# Mutating a minibinder against holo-ACP synthase

The starting design was a helical minibinder of 83 residues, set against holo-ACP synthase from Neisseriaceae. All structures here were modeled, so every binding effect is a prediction rather than a measurement.

Target sequence: MIYGIGTDLVRIDRIAKMCKSYGGNAVAKKILSRVEALEWPSATNPVTFLAKRFAAKEAFAKAVHTGLRSPVTLRHIGIGHNALGRPEFILEKPLAQWIEEKNIGSIHLSLSDEDNHIIAFVVAEYAK

Starting design: NNVTPKEKKEDRAILKYMKKLFEEFLGSGKLDLKSRLRVGKKLRKARAKIKDGYLKLAAKFIIYYVQDGDFDEAAKSINKMLQ

The predicted pose of the binder on its target:
């Protein structure tokens, strides 16, 4: 049973402009979780790396019906990849506990990109 | 996004208003999570009126800084947008 869905569309060039204005590391520090911060220095395309994660986290926040507000924060929402190379969420402890309290189960992520745009799509299920 | 000179003026006025809301919030002395979320709601209403896509994105990050209690970063970000 679906708890919620969320989508977000992000223009890569606006993330690029933010990185130019504030510095790429400063933008990364705001967007990224701890697990992602470890991956960040080796990102092949740093701007696209940030844009995908930002879009995914905005979509996540919509799927759980809160928007980005504590404990649903950019820092608490991590994105990694499973053995098949597919993106998956890695939640920091305060957010994982909140998700359990809300009776939310599996949270699915799909990303697509074309030229200057990233679309993120998130489906959250009830735990049962 | 290409915005008209009038829209640029309006967007700048909205950013100045958001700065005023933030400064009044800081001066209130009530900086707990409930209060940060309350001012965040007001900031989101103001942000909704911004026409320039980049400024609208940058304003979103300011709101996230305020709600997370990162007030130094919020101040730096809003002042940079108004330069």
């Amino acid at each position: 049973m679906i708890y919620g869905i969320g989508t977000d569309l992000v223009r890569i060039d606006r993330i690029a402009k933010m990185c130019k204005s504030y510095g790429g590391n400063a933008v990364a520090k705001k967007i990224l979780s701890r697990v992602e911060a470890l991956e960040w220095p080796s990102a092949t395309n740093p701007v696209t790396f940030l844009a995908k994660r930002f879009a995914a986290k905005e979509a996540f926040a919509k799927a759980v019906h809160t928007g980005l507000r504590s404990p649903v924060t950019l820092r608490h929402i991590g994105i990694g990849h499973n053995a098949l190379g597919r993106p998956e969420f890695i939640l920091e402890k305060p957010l994982a506990q909140w998700i359990e309290e809300k009776n939310i189960g599996s949270i699915h992520l799909s990303l697509s990109d074309e030229d200057n745009h990233i679309i993120a799509f998130v489906v959250a299920e009830y735990a049962k | 996004n290409n915005v008209t000179p009038k829209e640029k003026k309006e967007d700048r006025a909205i950013l100045k208003y958001m700065k005023k809301l933030f400064e009044e919030f800081l001066g209130s002395g009530k900086l707990d999570l409930k209060s940060r979320l309350r001012v965040g709601k007001k900031l989101r209403k103001a942000r909704a009126k911004i026409k320039d896509g980049y400024l609208k994105l940058a304003a979103k990050f300011i709101i996230y800084y305020v709600q997370d209690g990162d007030f130094d970063e919020a101040a730096k970000s809003i002042n940079k947008m108004l330069q």

The binder presented mainly helix 3. Its Tyr54, Leu57 and Phe61 lay around the target's Met18, while its Tyr64 rested against the target's Phe54, Leu68 and Leu74. Binder Lys60 formed a salt bridge with target Glu58, and binder Asp68 and Asp70 both paired with target Lys30. Helices 2 and 4 supplied flanking contacts.

Each variant was compared with its parent sequence, the best design up to that point.

## 1. L33I and Q67F

The variant carrying L33I and Q67F was predicted to have lower affinity. In helix 2, Leu33 had rested against target Ser70, whereas isoleucine found no lasting contact. In helix 3, Gln67 had hydrogen-bonded to the backbone of target Leu68, which phenylalanine, lacking a polar side chain, only grazed. Either loss could have mattered, and the starting design remained the parent sequence.

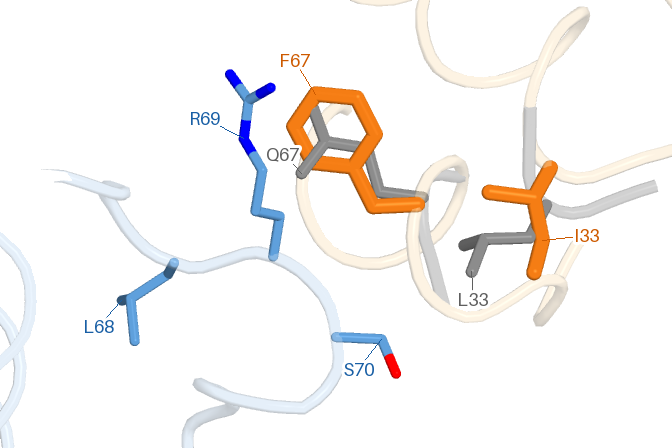
Q67F and L33I beside target Leu68, Arg69 and Ser70, with old side chains in gray, new ones in orange and target residues in blue. Only one of the repeated predictions is pictured each time, with dashes for its possible hydrogen bonds; the text counts only contacts that most of the models share.

## 2. K8R and D70E

With K8R and D70E, the binder's modeled hold on the target became tighter. Position 8, in helix 1, had no steady target contact before or after. In the loop following helix 3, Glu70 kept aspartate's salt bridge to target Lys30, and elsewhere binder Ser77 gained a backbone hydrogen bond to target Tyr22. The longer acid may have let helix 4 settle differently, although neither mutation was tested alone. Both were carried forward.

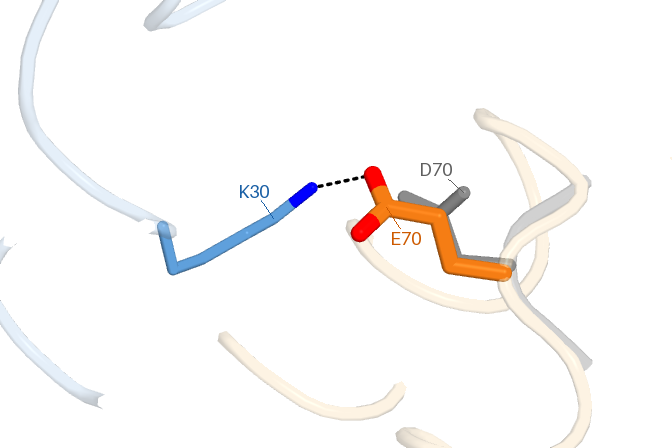
D70E beside target Lys30.

## 3. L37E

Predicted binding after L37E was better than that of the parent sequence. This helix 2 position only brushed target Arg69, as either leucine or glutamate. No salt bridge appeared, but opposite charges attract at a distance, which may explain the gain. Glu37 joined the parent sequence.

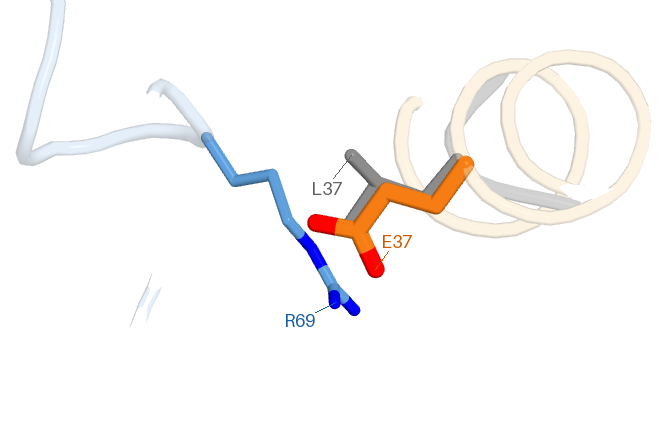
L37E near target Arg69.

## 4. Y54S

When the binder took on Y54S, its computed engagement with the target was severely impaired. The tyrosine had lain against target Arg14, Lys17 and Met18, whereas serine reached only Lys17. Binder Lys80 also lost its packing against target Ser21. Serine was probably too short to cover the aliphatic stems of this patch, and it was rejected.

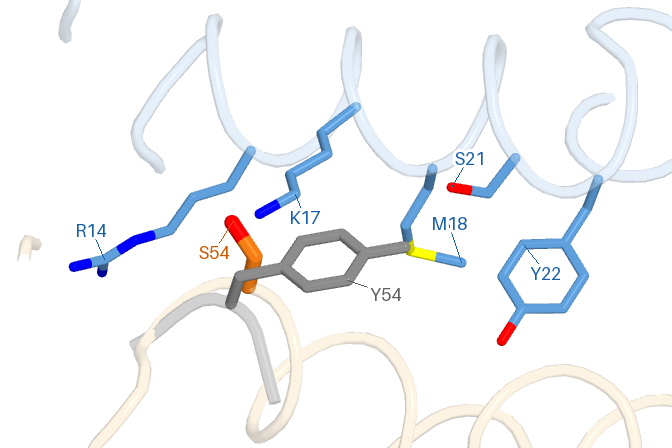
Y54S with target Arg14, Lys17, Met18, Ser21 and Tyr22.

## 5. I62F and A75E

Here I62F and A75E were examined, and together they enhanced predicted binding. Neither position 62 in helix 3 nor position 75 in helix 4 touched the target steadily, before or after, so the contacts did not explain the gain. An effect on the binder's own packing or charge was possible. Both mutations were kept.

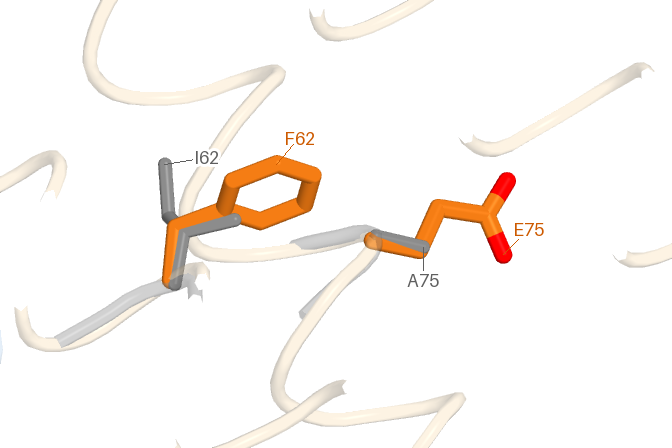
I62F and A75E on the binder, with no target residue close enough to be drawn.

## 6. E37Q and M81P

Given E37Q and M81P, the variant was expected to bind about as well as the parent sequence. Gln37 skimmed target Arg69 and Ser70 as glutamate had, and Pro81 in helix 4 kept methionine's marginal contact with target Tyr22. The pair was not adopted. Losing the charge at position 37 without evident cost argued for caution about a purely electrostatic reading of L37E.

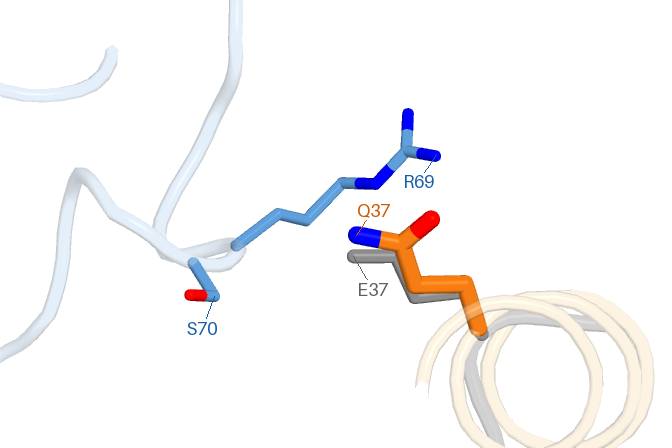
E37Q near target Arg69 and Ser70.

## 7. Y54Q and L57D

The combination of Y54Q and L57D was predicted to lower affinity sharply. Binder Tyr54 had covered target Arg14, Lys17 and Met18, and Leu57 had nestled among target Arg14, Met18 and Phe54. The variant could not be placed reliably and was dropped. Burying aspartate in largely nonpolar surroundings was a plausible cost, but this pair alone could not establish it.

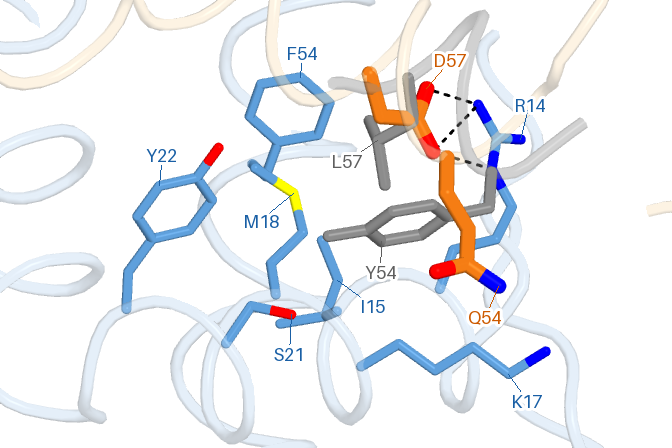
Y54Q and L57D amid target residues including Arg14, Lys17, Met18 and Phe54.

## 8. Y54K

The mutation Y54K made the binder's modeled hold much looser. No dependable binding arrangement emerged to compare with tyrosine's packing. Lysine would have brought a positive charge beside target Arg14 and Lys17, so repulsion was a reasonable inference. The binder kept Tyr54.

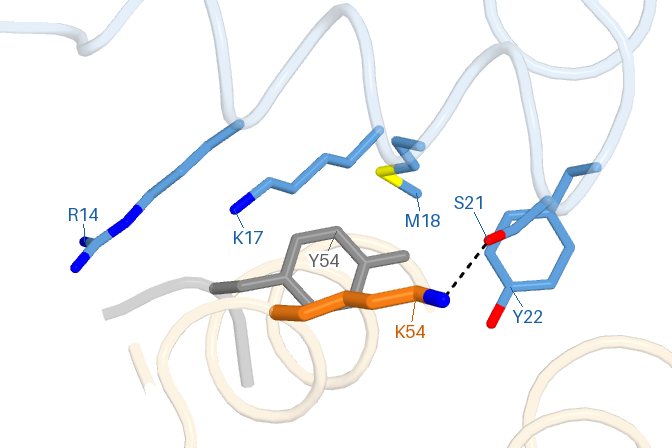
Y54K with target Arg14, Lys17, Met18, Ser21 and Tyr22.

## 9. Y64V and Y65M

Computed binding after Y64V and Y65M was far worse than that of the parent sequence. Tyr64 had touched target Phe54, Leu68 and Leu74 while hydrogen-bonding to target Glu58, and valine retained only the Leu74 contact. Met65 still leaned on target Lys30, as tyrosine had.

Elsewhere, binder Glu70 gained a salt bridge to target Arg75, but binder Leu33, Asp68 and Ser77 lost their respective interactions with target Ser70, Lys30 and Tyr22. Shrinking position 64 seemed the likelier cause, though it was not isolated. Neither mutation was retained.

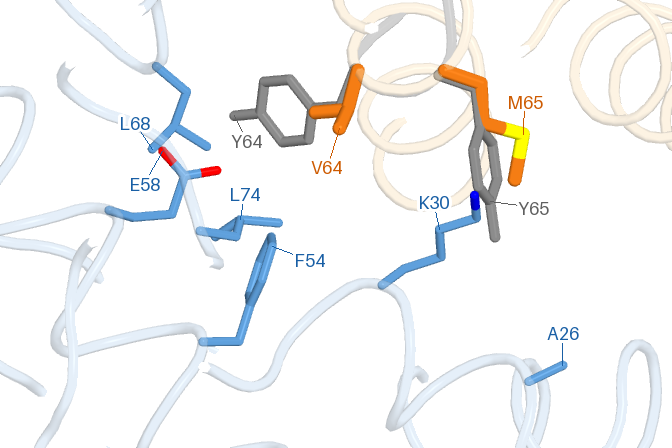
Y64V and Y65M with target Ala26, Lys30, Phe54, Glu58, Leu68 and Leu74.

## 10. K60R and Y65E

Once the binder took on K60R and Y65E, its predicted engagement was impaired. Arg60 preserved lysine's packing and salt bridge with target Glu58, and Glu65 replaced tyrosine's packing against target Lys30 with a salt bridge. Binder Phe61 newly reached target Leu74, and binder Ser77 hydrogen-bonded to target Lys30.

However, binder Leu33, Tyr54 and Leu57 drew away from target Ser70, Arg14 and Met18, respectively. The added interactions apparently did not repay the lost packing, and the parent sequence stood.

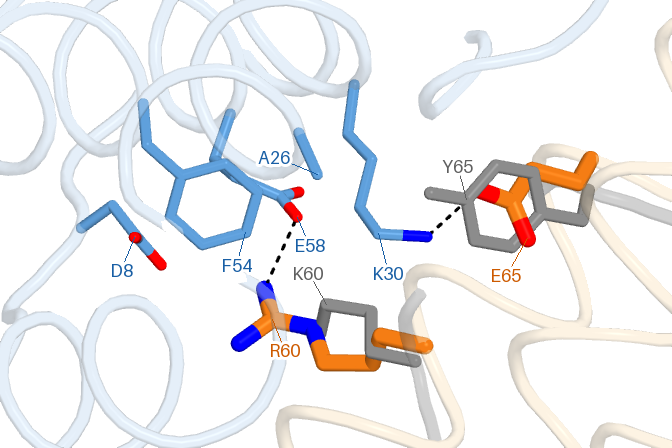
K60R and Y65E with target Asp8, Ala26, Lys30, Phe54 and Glu58.

## 11. G53A and E70M

Here G53A and E70M were tested, and modeled binding was greatly diminished. In helix 3, Ala53 pressed against target Arg14, which glycine had scarcely met. Met70 gave up the salt bridge to target Lys30 and only grazed target Arg75. Packing was also lost between binder Tyr54 and target Arg14, and between binder Tyr64 and target Phe54. Crowding, the missing charge or both could have been responsible, and the pair was discarded.

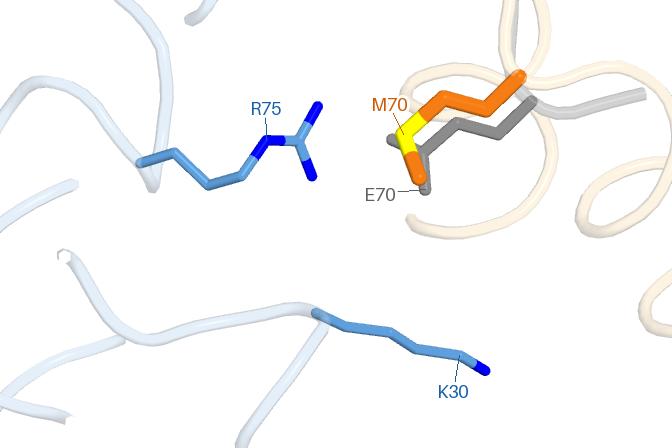
E70M near target Lys30 and Arg75.

## 12. L57V and Y64W

Given L57V and Y64W, the variant was expected to fall far short of the parent sequence in binding. Both original residues had touched target Phe54, and the variant had no trustworthy placement. Valine has less reach than leucine, while tryptophan is bulkier than tyrosine and lacks the hydroxyl suited to target Glu58. Either might have spoiled the fit, and neither was kept.

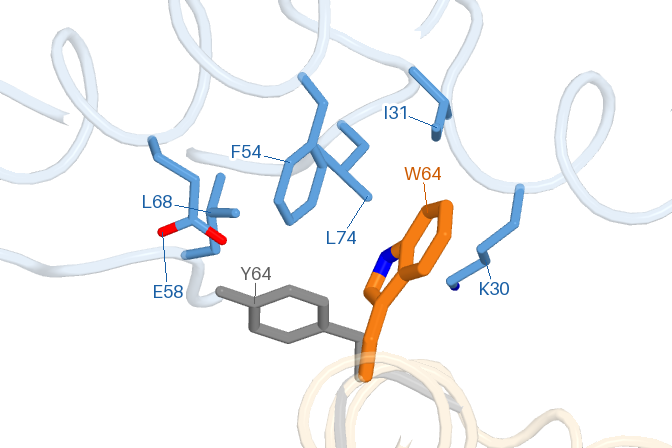
Y64W, with the variant laid onto the earlier design's pose, among target Lys30, Ile31, Phe54, Glu58, Leu68 and Leu74.

## 13. G53Y and Y64H

The variant with G53Y and Y64H was predicted to have much lower affinity. Its position on the target was uncertain, leaving its contacts unknown. Tyrosine may have crowded target Arg14, which Gly53 had only brushed, and histidine may have been too small and polar to replace Tyr64 against the target's leucines. The parent sequence was unchanged.

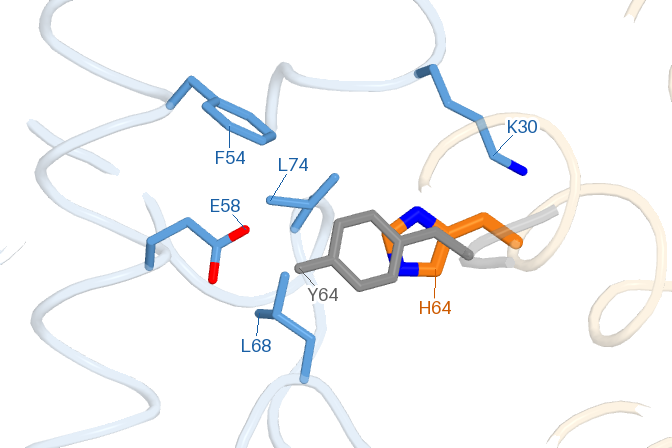
Y64H with target Lys30, Phe54, Glu58, Leu68 and Leu74.

## 14. R44Q

The mutation R44Q left the computed hold neither tighter nor looser. Arg44, in helix 2, had sat near the similarly charged target Arg69, and glutamine made no persistent contact. Any repulsion was probably weak, perhaps screened by solvent. Arg44 stayed.

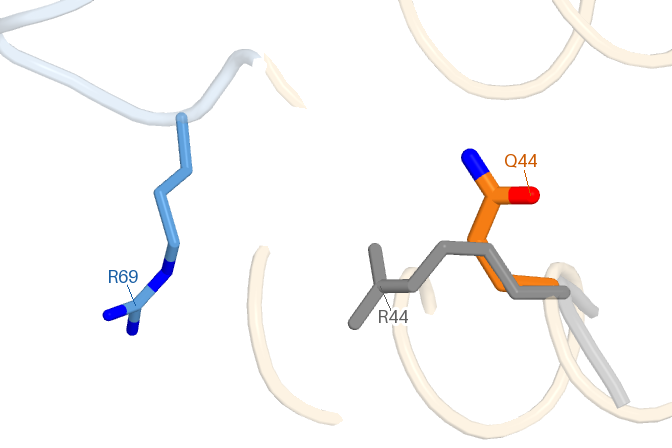
R44Q near target Arg69.

## 15. F61Y

Predicted binding after F61Y was far worse than that of the parent sequence. Phe61 had fitted among target Met18, Lys30, Ile31 and Phe54, and the variant yielded no convincing complex. Tyrosine adds only a hydroxyl, suggesting that this largely nonpolar site lacked either room or a hydrogen-bond partner for it. Phe61 was retained.

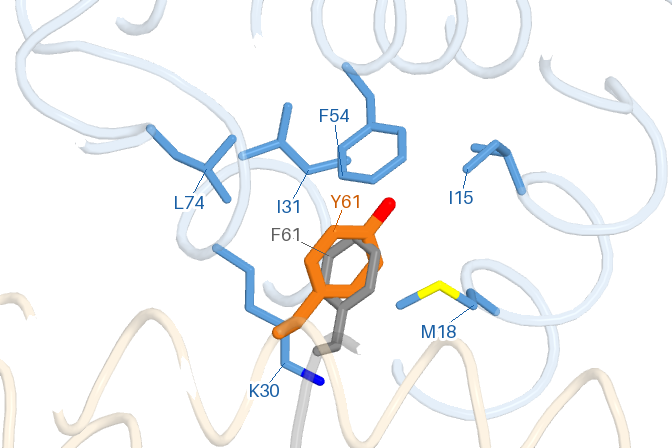
F61Y among target Ile15, Met18, Lys30, Ile31, Phe54 and Leu74.

## 16. G53V

When the binder took on G53V, its modeled engagement was badly impaired. Glycine had lain just within reach of target Arg14, whereas the valine variant could not be positioned with confidence and was rejected. This single mutation suggested that helix 3 passed too close to the target here to accommodate a side chain, consistent with the alanine and tyrosine variants.

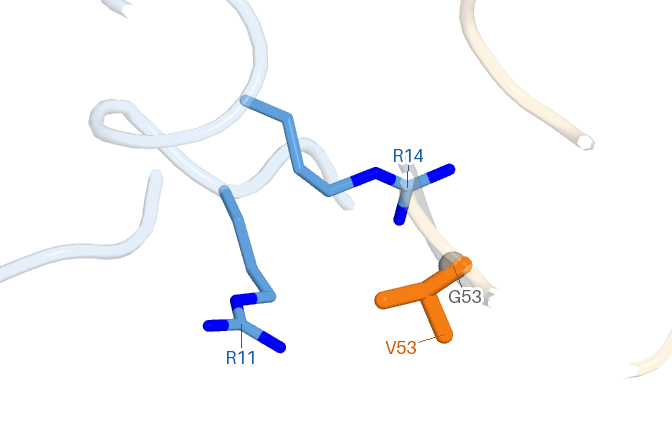
G53V near target Arg11 and Arg14.

## 17. L57F

Here L57F was examined, and predicted binding was essentially unaffected. Phenylalanine kept leucine's contacts with target Arg14, Met18 and Phe54 and added target Ile15. Meanwhile, binder Lys60 and Tyr64 lost packing against target Glu58 and Leu74, respectively. Gains and losses may have canceled, and Leu57 remained.

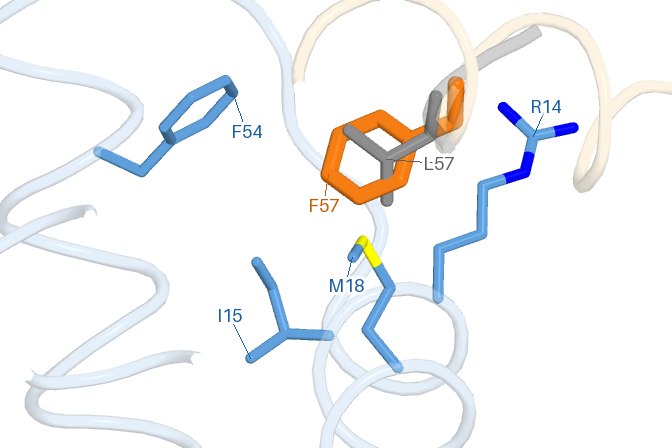
L57F with target Arg14, Ile15, Met18 and Phe54.

## 18. F61M and K80M

Given F61M and K80M, the variant was expected to roughly equal the parent sequence in binding. Met61 kept phenylalanine's contacts with target Met18, Lys30 and Phe54 but missed Ile31. In helix 4, Met80 still lay against target Ser21 and Tyr22, without lysine's hydrogen bond to the Ser21 backbone, while binder Ser77 gained a hydrogen bond to target Tyr22. A flexible nonpolar side chain thus seemed acceptable at position 61, though the pair was not adopted.

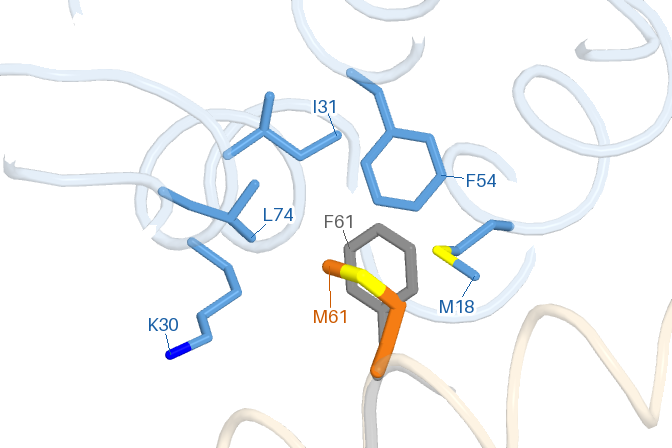
F61M among target Met18, Lys30, Ile31, Phe54 and Leu74.

## 19. Y54Q

On its own, Y54Q was predicted to preserve affinity. Glutamine kept tyrosine's packing against target Arg14 and Lys17 and hydrogen-bonded to the Arg14 backbone. It lost target Met18, which binder Ala58 now touched, and binder Ser77 lost its backbone hydrogen bond to target Tyr22.

Glutamine presumably offered the reach that serine lacked without lysine's charge. The result also implicated L57D, alone or in combination, in the large loss of variant 7. The parent sequence kept Tyr54.

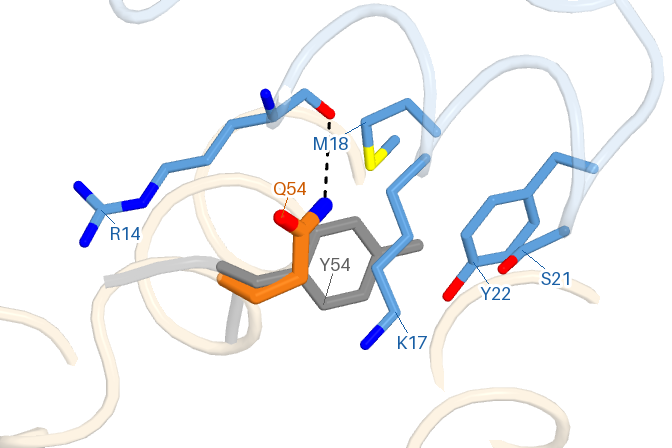
Y54Q with target Arg14, Lys17, Met18, Ser21 and Tyr22.

## The resulting design and the target's preferences

The best design was variant 5, which carried K8R, L37E, I62F, D70E and A75E and was predicted to bind far better than the start, with a confidently modeled interface.

Final design: NNVTPKERKEDRAILKYMKKLFEEFLGSGKLDLKSRERVGKKLRKARAKIKDGYLKLAAKFFIYYVQDGEFDEAEKSINKMLQ

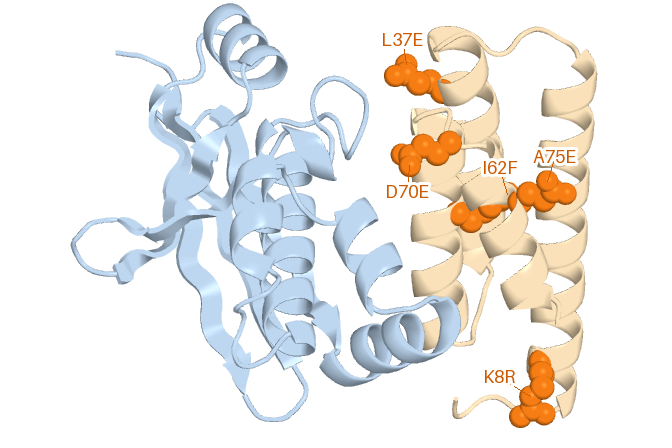
The whole final complex, with the target in pale blue, the binder in pale orange and side chains that differ from the start as orange spheres.

The predictions favored preserving the contact face of helix 3, since every gain came from mutations at the rim of the interface or away from it. On that face, they favored glycine at binder position 53 and a long, uncharged side chain, tyrosine or glutamine, at 54. Around target Met18 and Phe54, they favored nonpolar residues: leucine or phenylalanine at 57, and phenylalanine or perhaps methionine at 61. Binder Tyr64 appeared to suit its site by combining ring packing with a hydrogen bond to target Glu58, although it was only ever replaced alongside another mutation.

Around this core, the favored design paired binder Lys60 with target Glu58, hydrogen-bonded Gln67 to the target backbone, and surrounded target Lys30 with binder Tyr65, Asp68 and Glu70. The predictions disfavored added bulk at binder position 53, serine or lysine at 54, tyrosine at 61 and, less directly, aspartate at 57 or trading established packing for an extra salt bridge.